Student: The target here is riboflavin kinase from Archaea, possibly just one domain of it. Its sequence is: MVVRQHHMGEFKGKVVSGLNEGSAYVTKYLEQLRNNLGFEPFPGTLDLKIDAKSRSLLKNPLKIKGPTEDLAPVDTYFVMLNDEVEGAIVVPEKTAHDKTTIEIVSPVNLREHFGLKDGDEVLLRLE
The binder is a 63-residue minibinder, and the starting design reads: MVVDLSRYDDVDLVFKDGNVYLIFYNEDSYVIVRLPPGEDEQYYRSLFLIARHRIRRLLRERR

Predicted structure:
């Protein structure tokens, strides 16, 4: 059996205000995210609203174990943002949140880097 | 074993005859790395995804 993934998916997300504290979440998983994603995460997330069709493109995640047995694994998907900045979509395995709102981790503060306001669009390219 | 990822453009994960391999390649050459046995499929897929991402990052950095 040969596993060869050709991730050619790209889609747009609309910036939204998150109700969750992304910095606290990134802090809990910091070592695991750093070691698996290969970059030092900015302590915060960018929240994006995407349509159901785009959400269905998220397949074959890199699953990252939590730092302890009581912290659930997270599904991650490498992305390029606006063809410029690397990052990853992070989906906690035990979340009951709206599946069409996704969280992005990146080595930079994406809102500041791109000058984003709520409602602005960001291009995501799956890798 | 250490593979110089900067020499290659892509990687495949191969399950064959009870063994698991990563195959790193470019247009002209390849190297086959046999992975340690006894792990589950998710473990091997994680190694593959990490390796592929590192190759892609190195390719971007050279442009």
């Amino acid at each position: 059996m040969v596993v060869r993934q050709h991730h050619m998916g790209e889609f747009k997300g609309k910036v939204v205000s998150g109700l969750n504290e992304g910095s606290a979440y990134v802090t809990k998983y910091l070592e695991q995210l750093r070691n698996n994603l290969g970059f030092e995460p900015f302590p915060g997330t960018l929240d994006l609203k995407i349509d159901a069709k785009s959400r269905s493109l998220l397949k074959n995640p890199l699953k990252i174990k939590g730092p302890t047995e009581d912290l659930a694994p997270v599904d991650t998907y490498f992305v390029m943002l606006n063809d410029e900045v690397e990052g990853a979509i992070v989906v906690p395995e035990k979340t009951a949140h709206d599946k069409t709102t996704i969280e992005i981790v990146s080595p930079v503060n994406l809102r500041e880097h791109f000058g984003l306001k709520d409602g602005d669009e960001v291009l995501l390219r799956l890798e | 074993m250490v593979v110089d990822l900067s020499r290659y453009d892509d990687v495949d994960l191969v399950f064959k005859d009870g063994n698991v391999y990563l195959i790193f390649y470019n247009e002209d050459s390849y190297v086959i790395v046999r992975l340690p046995p006894g792990e589950d499929e998710q473990y091997y897929r994680s190694l593959f995804l990490i390796a592929r991402h590192r190759i892609r990052r190195l390719l971007r950095e050279r442009r």
Where do the two meet?

Tutor: Two parts of the binder do the work. On its first strand, L13 and F15 form backbone-to-backbone hydrogen bonds with the target's V3 and M1, V14 lies against V2, and D12 forms a salt bridge with R4. On its long helix, Q42 rests on the target's K63, R45 on V3, and L49 and I50 on L62. Further along, H53 sits against F78 and hydrogen-bonds to E86. R52 and R57 reach target backbone at E127 and at L37 and G38, while R57 and R60 form salt bridges with the acids E86 and E127. Keep in mind that the structures and the effects on binding all come from a prediction model; they are plausible estimates, and nothing here has been measured.

Student: The first design changes three helix residues at once, R52Y/R56L/R60Y. How does it do?

Tutor: It is predicted to bind much more weakly, so the start remains the working design. R52 hydrogen-bonds to the backbone of E127, R60 bridges E86 and E127 while resting on M80, and R56 only grazes Q5 and E127. The model offers no trustworthy pose for the variant, so its new contacts can't be read. A likely reason is charge: three positive side chains leave a region where the target is acidic. The trial can't say which loss matters most.

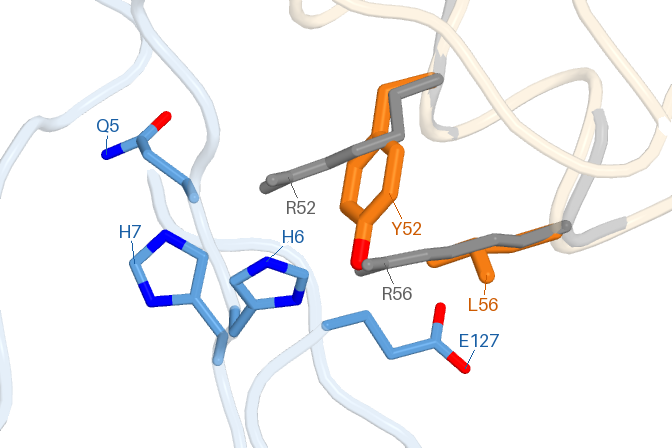
Close-up of R52Y and R56L laid onto the earlier design's pose, with the old side chains gray, the new ones orange and the target's Q5, H6, H7 and E127 blue. Dashes in these pictures mark polar contacts in a single prediction; the text counts only contacts that most of the models share.

Student: Next is a single change in the middle of the helix, L49F. Leucine and phenylalanine are both greasy, so does the swap matter?

Tutor: It does: this design is expected to reduce affinity, and L49 stays. The leucine rests on the target's L62. Where the phenylalanine would settle is uncertain, since the predicted pose isn't reliable. Perhaps the larger ring is hard to fit in that spot.

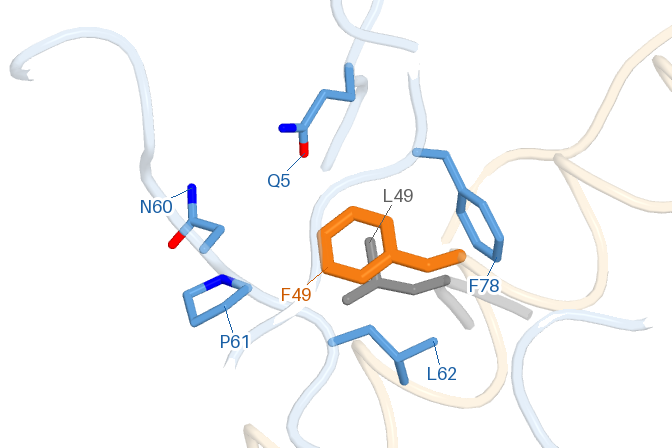
Close-up of L49F, with the target's Q5, N60, P61, L62 and F78.

Student: What about Q42D/L49A/H53R, which spreads three changes along the helix?

Tutor: Affinity is expected to fall sharply, and the working design doesn't change. Before the swap, Q42 lies on K63, L49 on L62, and H53 on F78 with a hydrogen bond to E86. Afterwards there is no dependable pose to compare. Alanine's small side chain probably offers L62 less to rest on, but the three changes can't be separated.

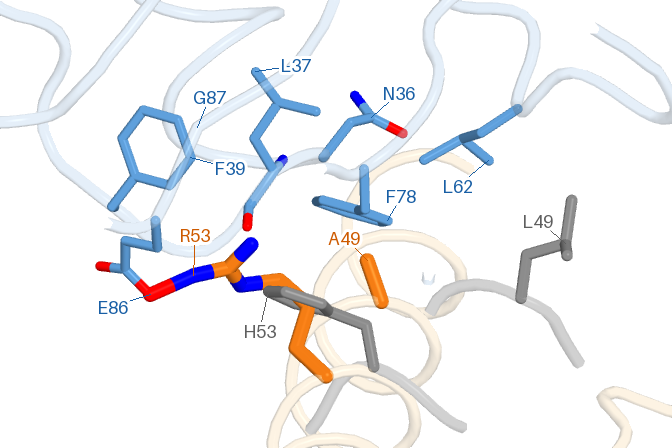
Close-up of H53R and L49A, with the target's N36, L37, F39, L62, F78, E86 and G87.

Student: Then R54H, alone. What does R54 do to begin with?

Tutor: Very little that is visible: it makes only a faint contact with the target's N35. Even so, R54H is predicted to bind more weakly, and the arginine is kept. The variant's pose is too uncertain to interpret, and the contacts don't explain the result.

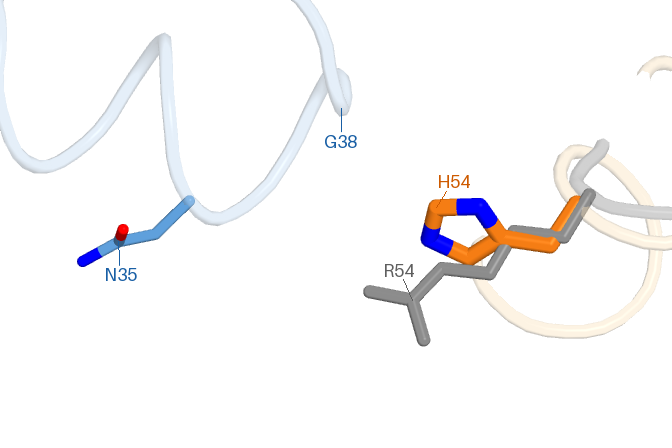
Close-up of R54H, with the target's N35 and G38.

Student: The next design touches both elements: F15L on the strand, with R52K and H53W on the helix. R52K at least keeps its charge.

Tutor: The set is still predicted to bind more weakly, so none of it is carried forward. F15 pairs with the backbone of M1 and rests on M1 and V3, R52 hydrogen-bonds to the backbone of E127, and H53 contacts F78 and E86. No reliable pose shows what replaces these. Tryptophan is much bulkier than histidine and may crowd the space by F78, though any of the three could be responsible.

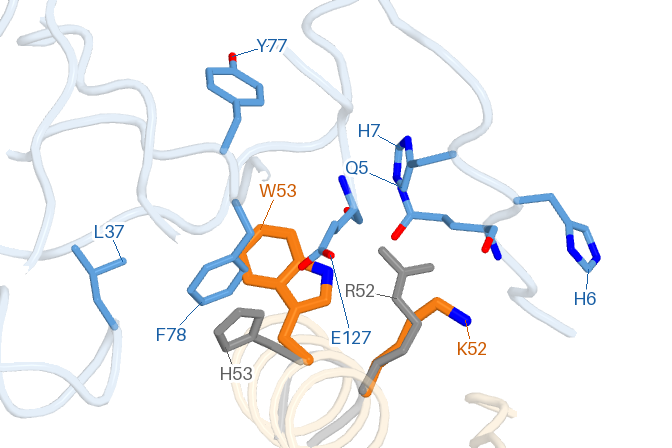
Close-up of H53W and R52K laid onto the earlier design's pose, with the target's Q5, H6, H7, L37, Y77, F78 and E127.

Student: S46N changes one small polar residue for a larger one. S46 sits on the helix near L62 and K63, doesn't it?

Tutor: Yes, and it only brushes them. S46N is predicted to bind far more tightly, and it becomes the working design. N46 now rests on L62, and its side chain hydrogen-bonds to the backbone of K63. Elsewhere, R56 gains a hydrogen bond to the backbone of Q5. The likely reason is that asparagine is longer than serine and brings a polar amide within reach of the target.

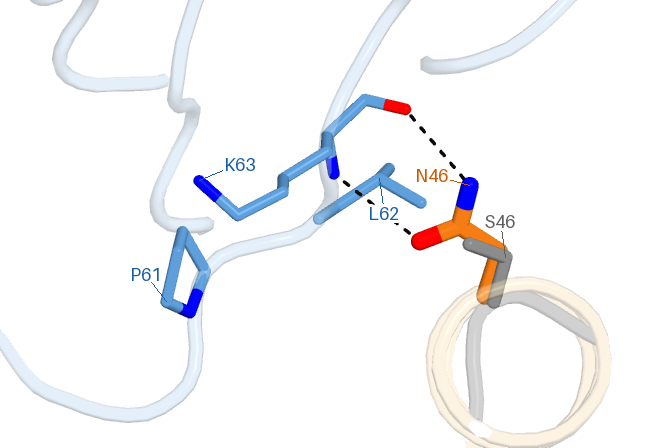
Close-up of S46N, with the target's P61, L62 and K63.

Student: With N46 in place, the next change is F48W. F48 only skims V3 and Q5, so could a bigger aromatic reach further?

Tutor: Not on its own: F48W is expected to reduce affinity, and F48 stays. W48 makes just a slight contact with R4, and the whole pose shifts. L49 gains contact with F78 and E127, and I50 with F78. In exchange, L13 comes off V3, F15 comes off M1, and Q42 loses its hydrogen bond to the backbone of P61. The losses on the strand may outweigh the gains on the helix.

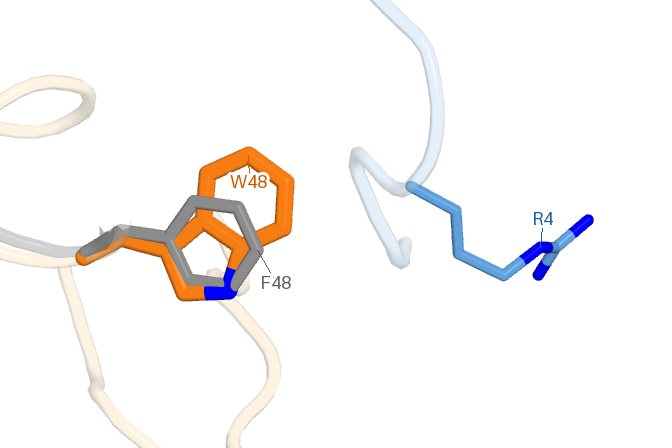
Close-up of F48W, with the old binder laid onto the new pose and the target's R4 drawn.

Student: F48W returns in the next design, joined by L49N and R62A.

Tutor: That trio is predicted to bind much more weakly, so the working design stands. L49 rests on L62, while R62 has no lasting contact with the target. The pose can't be trusted, so the contacts don't reveal what goes wrong or which change is to blame.

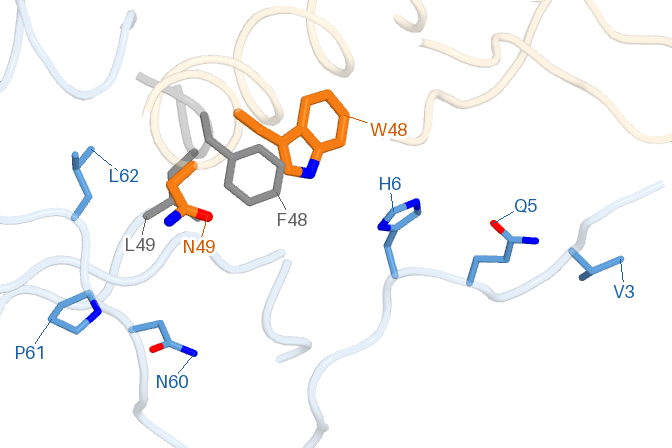
Close-up of L49N and F48W, with the target's V3, Q5, H6, N60, P61 and L62.

Student: What happens with F15W/N46D/R56Y? It alters the new asparagine as well.

Tutor: It is predicted to bind more weakly, and N46 is kept. D46 actually retains both contacts, resting on L62 and hydrogen-bonding to the backbone of K63. The visible losses lie elsewhere. W15 has no steady contact, so the backbone pairing with M1 is gone; Y56 still touches E127 but loses the hydrogen bond to the backbone of Q5; and L13 and R45 both come off V3. Tryptophan's bulk may disturb the strand, but the three changes arrive together.

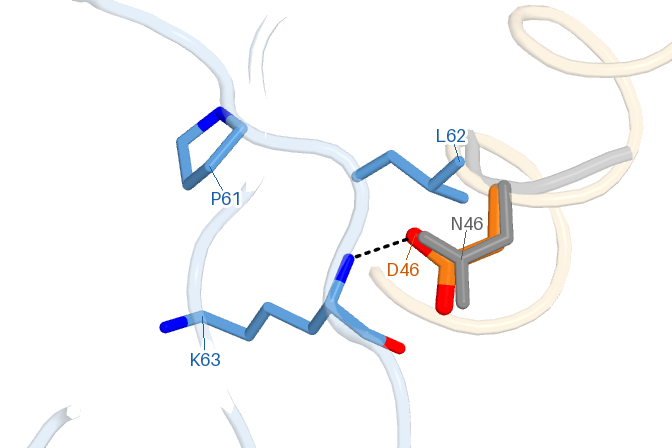
Close-up of N46D, with the target's P61, L62 and K63.

Student: Now L49N by itself. That puts a polar side chain where leucine meets L62.

Tutor: This one is expected to reduce affinity strongly, so L49 remains. Yet the contacts look good: N49 still lies on L62, and its side chain adds hydrogen bonds to the backbone of N60 and P61. The only listed loss is R45's contact with V3. That seems too little to account for so large a drop, so it stays largely unexplained. Extra hydrogen bonds don't guarantee a better prediction.

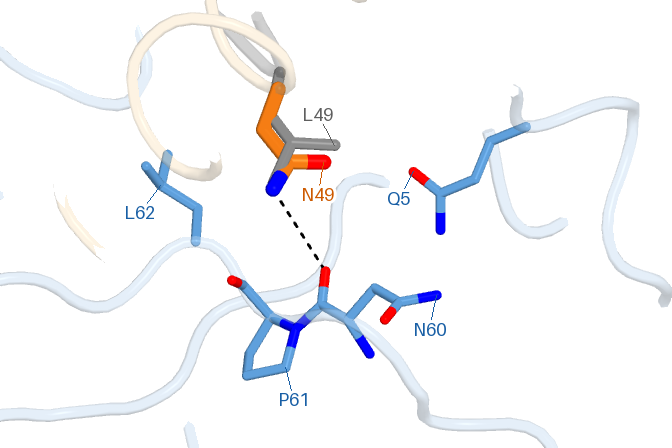
Close-up of L49N, with the target's Q5, N60, P61 and L62.

Student: D10A/N46V/R56V is next. Two of those positions hydrogen-bond to the target.

Tutor: It is predicted to bind far more weakly, and nothing is carried over. N46 bonds to the backbone of K63 and R56 to the backbone of Q5, while D10 has no steady contact. The variant's pose is unreliable, but valine's side chain can't hydrogen-bond, so both of those links are probably lost. Their separate shares are unknown.

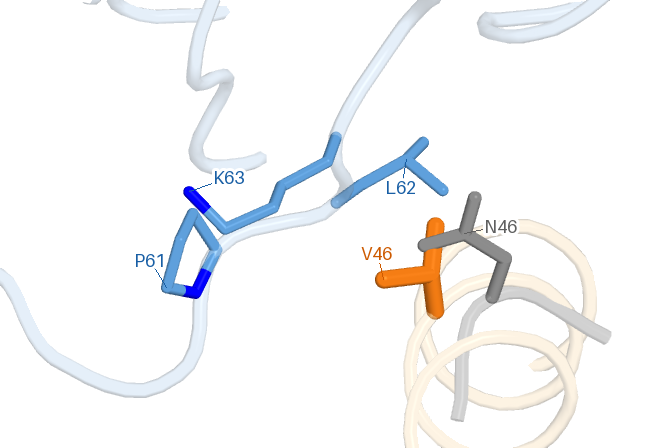
Close-up of N46V laid onto the earlier design's pose, with the target's P61, L62 and K63.

Student: And V14F/R56E/R57Q, which removes two positive charges?

Tutor: Weaker binding is predicted, and the working design holds. E56 does find a salt bridge with the target's R4, but D12 loses its own bridge to that residue. Q57 keeps a hydrogen bond to E86 but gives up the salt bridge there and the bonds to the backbone of L37 and G38. F14 no longer has a steady contact, the pose shifts, and L13 separates from V3. Losing positive charge near E86 is a plausible part of the cause, not a proven one.

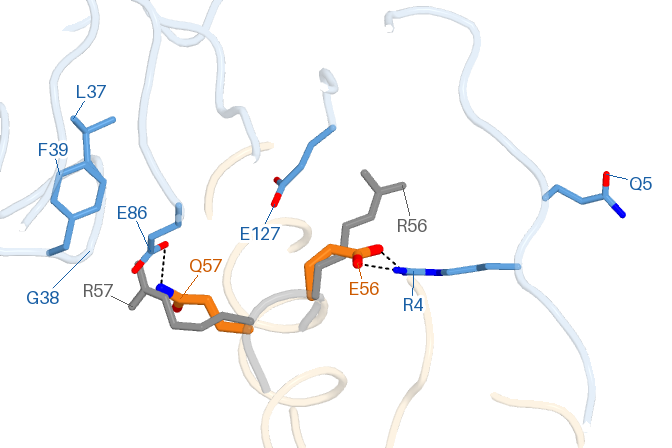
Close-up of R57Q and R56E, with the target's R4, Q5, L37, G38, F39, E86 and E127.

Student: The following design is E41D/R45I/F48I, toward the start of the helix.

Tutor: It is expected to reduce affinity, so all three are dropped. I45 trades R45's contact with V3 for a faint one with P61, and neither D41 nor I48 holds a steady contact. R54 gains a hydrogen bond to the backbone of N35, but on the strand L13 loses its backbone bond and contact with V3, and V14 comes off V2. Isoleucine lacks the aromatic ring of F48, which may weaken this end, though the changes aren't separated.

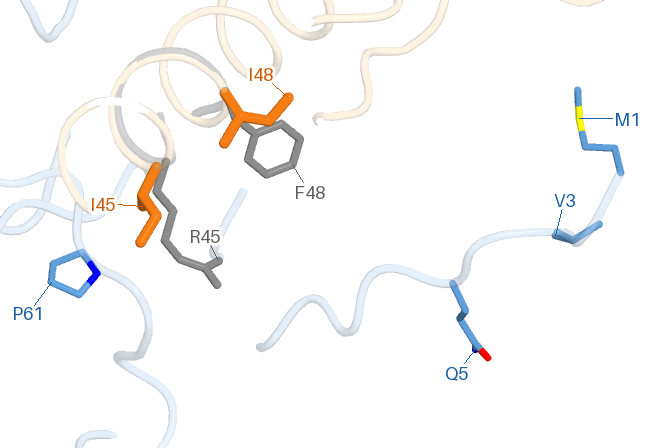
Close-up of R45I and F48I, with the target's M1, V3, Q5 and P61.

Student: R45I/F48W/L49N brings together three changes we've already met. Do they behave differently as a group?

Tutor: They do. The trio is predicted to bind more tightly and becomes the working design. W48 now lies across V3, R4 and Q5, I45 rests on N60, and N49 bonds to the backbone of N60 and P61 while touching L62. E41 also gains M1, and R52 gains contact with E127. There are costs: R52 loses its bond to the backbone of Q5, and H53 its hydrogen bonds to E86 and E127. Tryptophan's broad aromatic surface probably helps once it is seated this way. Since F48W and L49N each look worse alone, the credit belongs to the combination; R45I has no solo test.

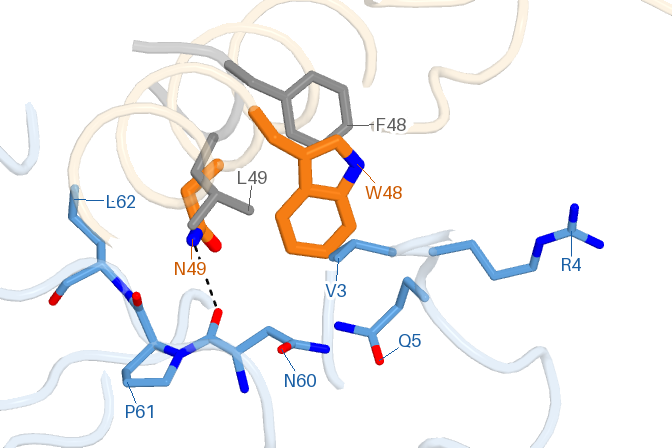
Close-up of L49N and F48W, with the target's V3, R4, Q5, N60, P61 and L62.

Student: I23T moves to the binder's second strand. Does it matter there?

Tutor: Hardly: predicted affinity is about the same, and I23 is retained. Neither isoleucine nor threonine makes a steady contact with the target, which fits the flat result.

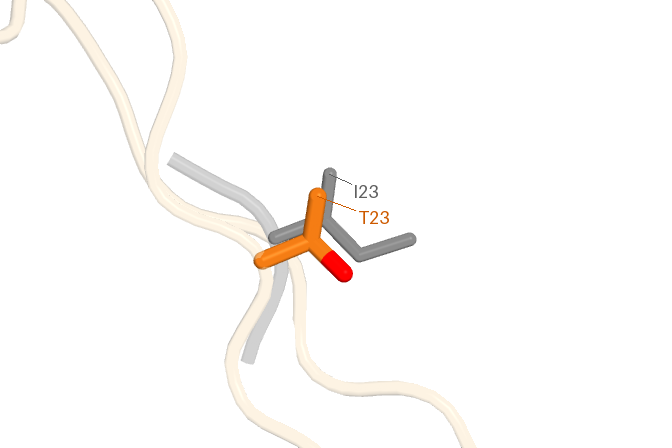
Close-up of I23T, with no target residue close enough to be drawn.

Student: Back on the first strand, L13F swaps leucine for a larger greasy residue opposite V3.

Tutor: That is predicted to bind much more weakly, so L13 stays. F13 loses the backbone hydrogen bond with V3 and just skims V3 and R4. Nearby, F15 comes off M1, W48 off Q5, and R56 off E127. The ring is probably too bulky for the strand to keep its place.

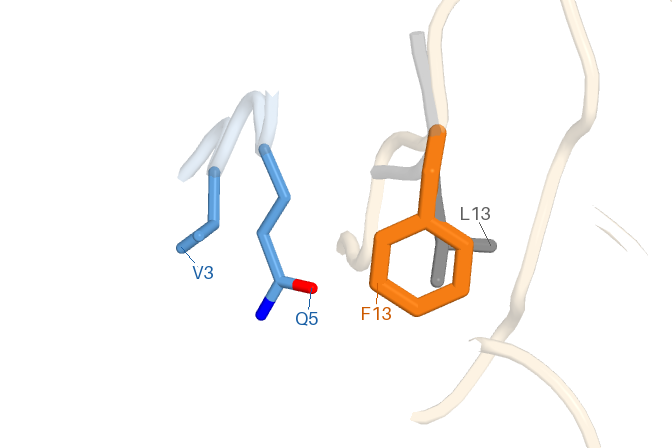
Close-up of L13F, with the target's V3 and Q5.

Student: L13N/I45L/H53F alters that leucine again, plus two helix residues.

Tutor: A large loss of affinity is predicted, and the working design is unchanged. L13 pairs with and rests on V3, I45 lies on N60, and H53 on F78. The new pose is not dependable. Polar asparagine is probably a poor partner for V3, but the other two changes may contribute.

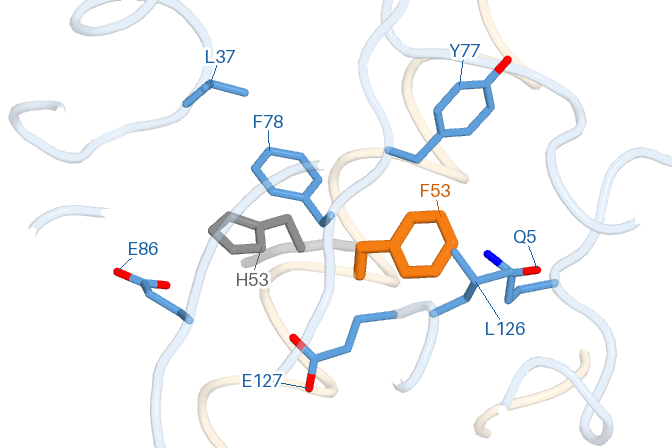
Close-up of H53F laid onto the earlier design's pose, with the target's Q5, L37, Y77, F78, E86, L126 and E127.

Student: So which design comes out on top?

Tutor: The one carrying R45I, S46N, F48W and L49N. It is predicted to bind far more tightly than the start, with a confidently modelled interface: MVVDLSRYDDVDLVFKDGNVYLIFYNEDSYVIVRLPPGEDEQYYINLWNIARHRIRRLLRERR

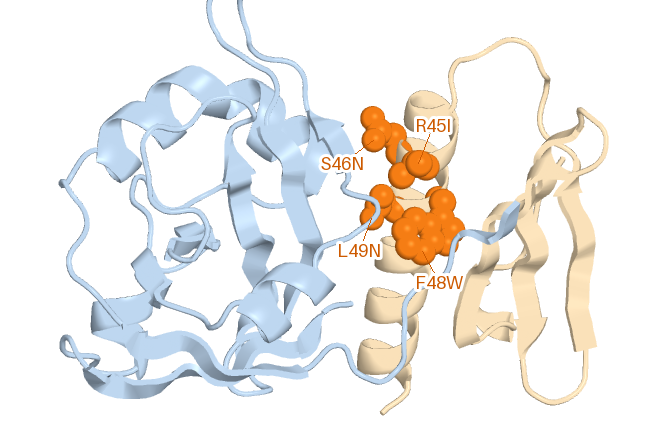
The whole final complex, with the target pale blue, the binder pale orange, and the side chains that differ from the start shown as orange spheres.

Student: What does this target want from a binder, then?

Tutor: First, the predictions favor a strand that pairs with the target's M1 and V3. Leucine suits position 13: phenylalanine alone costs a lot there, and asparagine fares badly in company. F15 looks worth keeping too, though its replacements were only tried alongside other changes.

Second, they favor a helix whose polar side chains reach the target's backbone. N46 is the clearest case, bonding at K63. N49 does the same at N60 and P61, but is favored only together with I45 and W48, so those three are best treated as a set.

Third, they favor positive charge facing E86 and E127. R57 and R60 form salt bridges there, and R52 and R56 lie against E127. Every design that replaces any of these four is predicted to be weaker, though always with several changes at once. H53, against F78, has the same record with arginine, tryptophan and phenylalanine.

What to avoid is extra bulk at position 13, loss of the helix's positive charges, and judging a change by its new contacts alone. L49N gains hydrogen bonds and still looks much worse by itself, while R54H looks worse for no visible reason.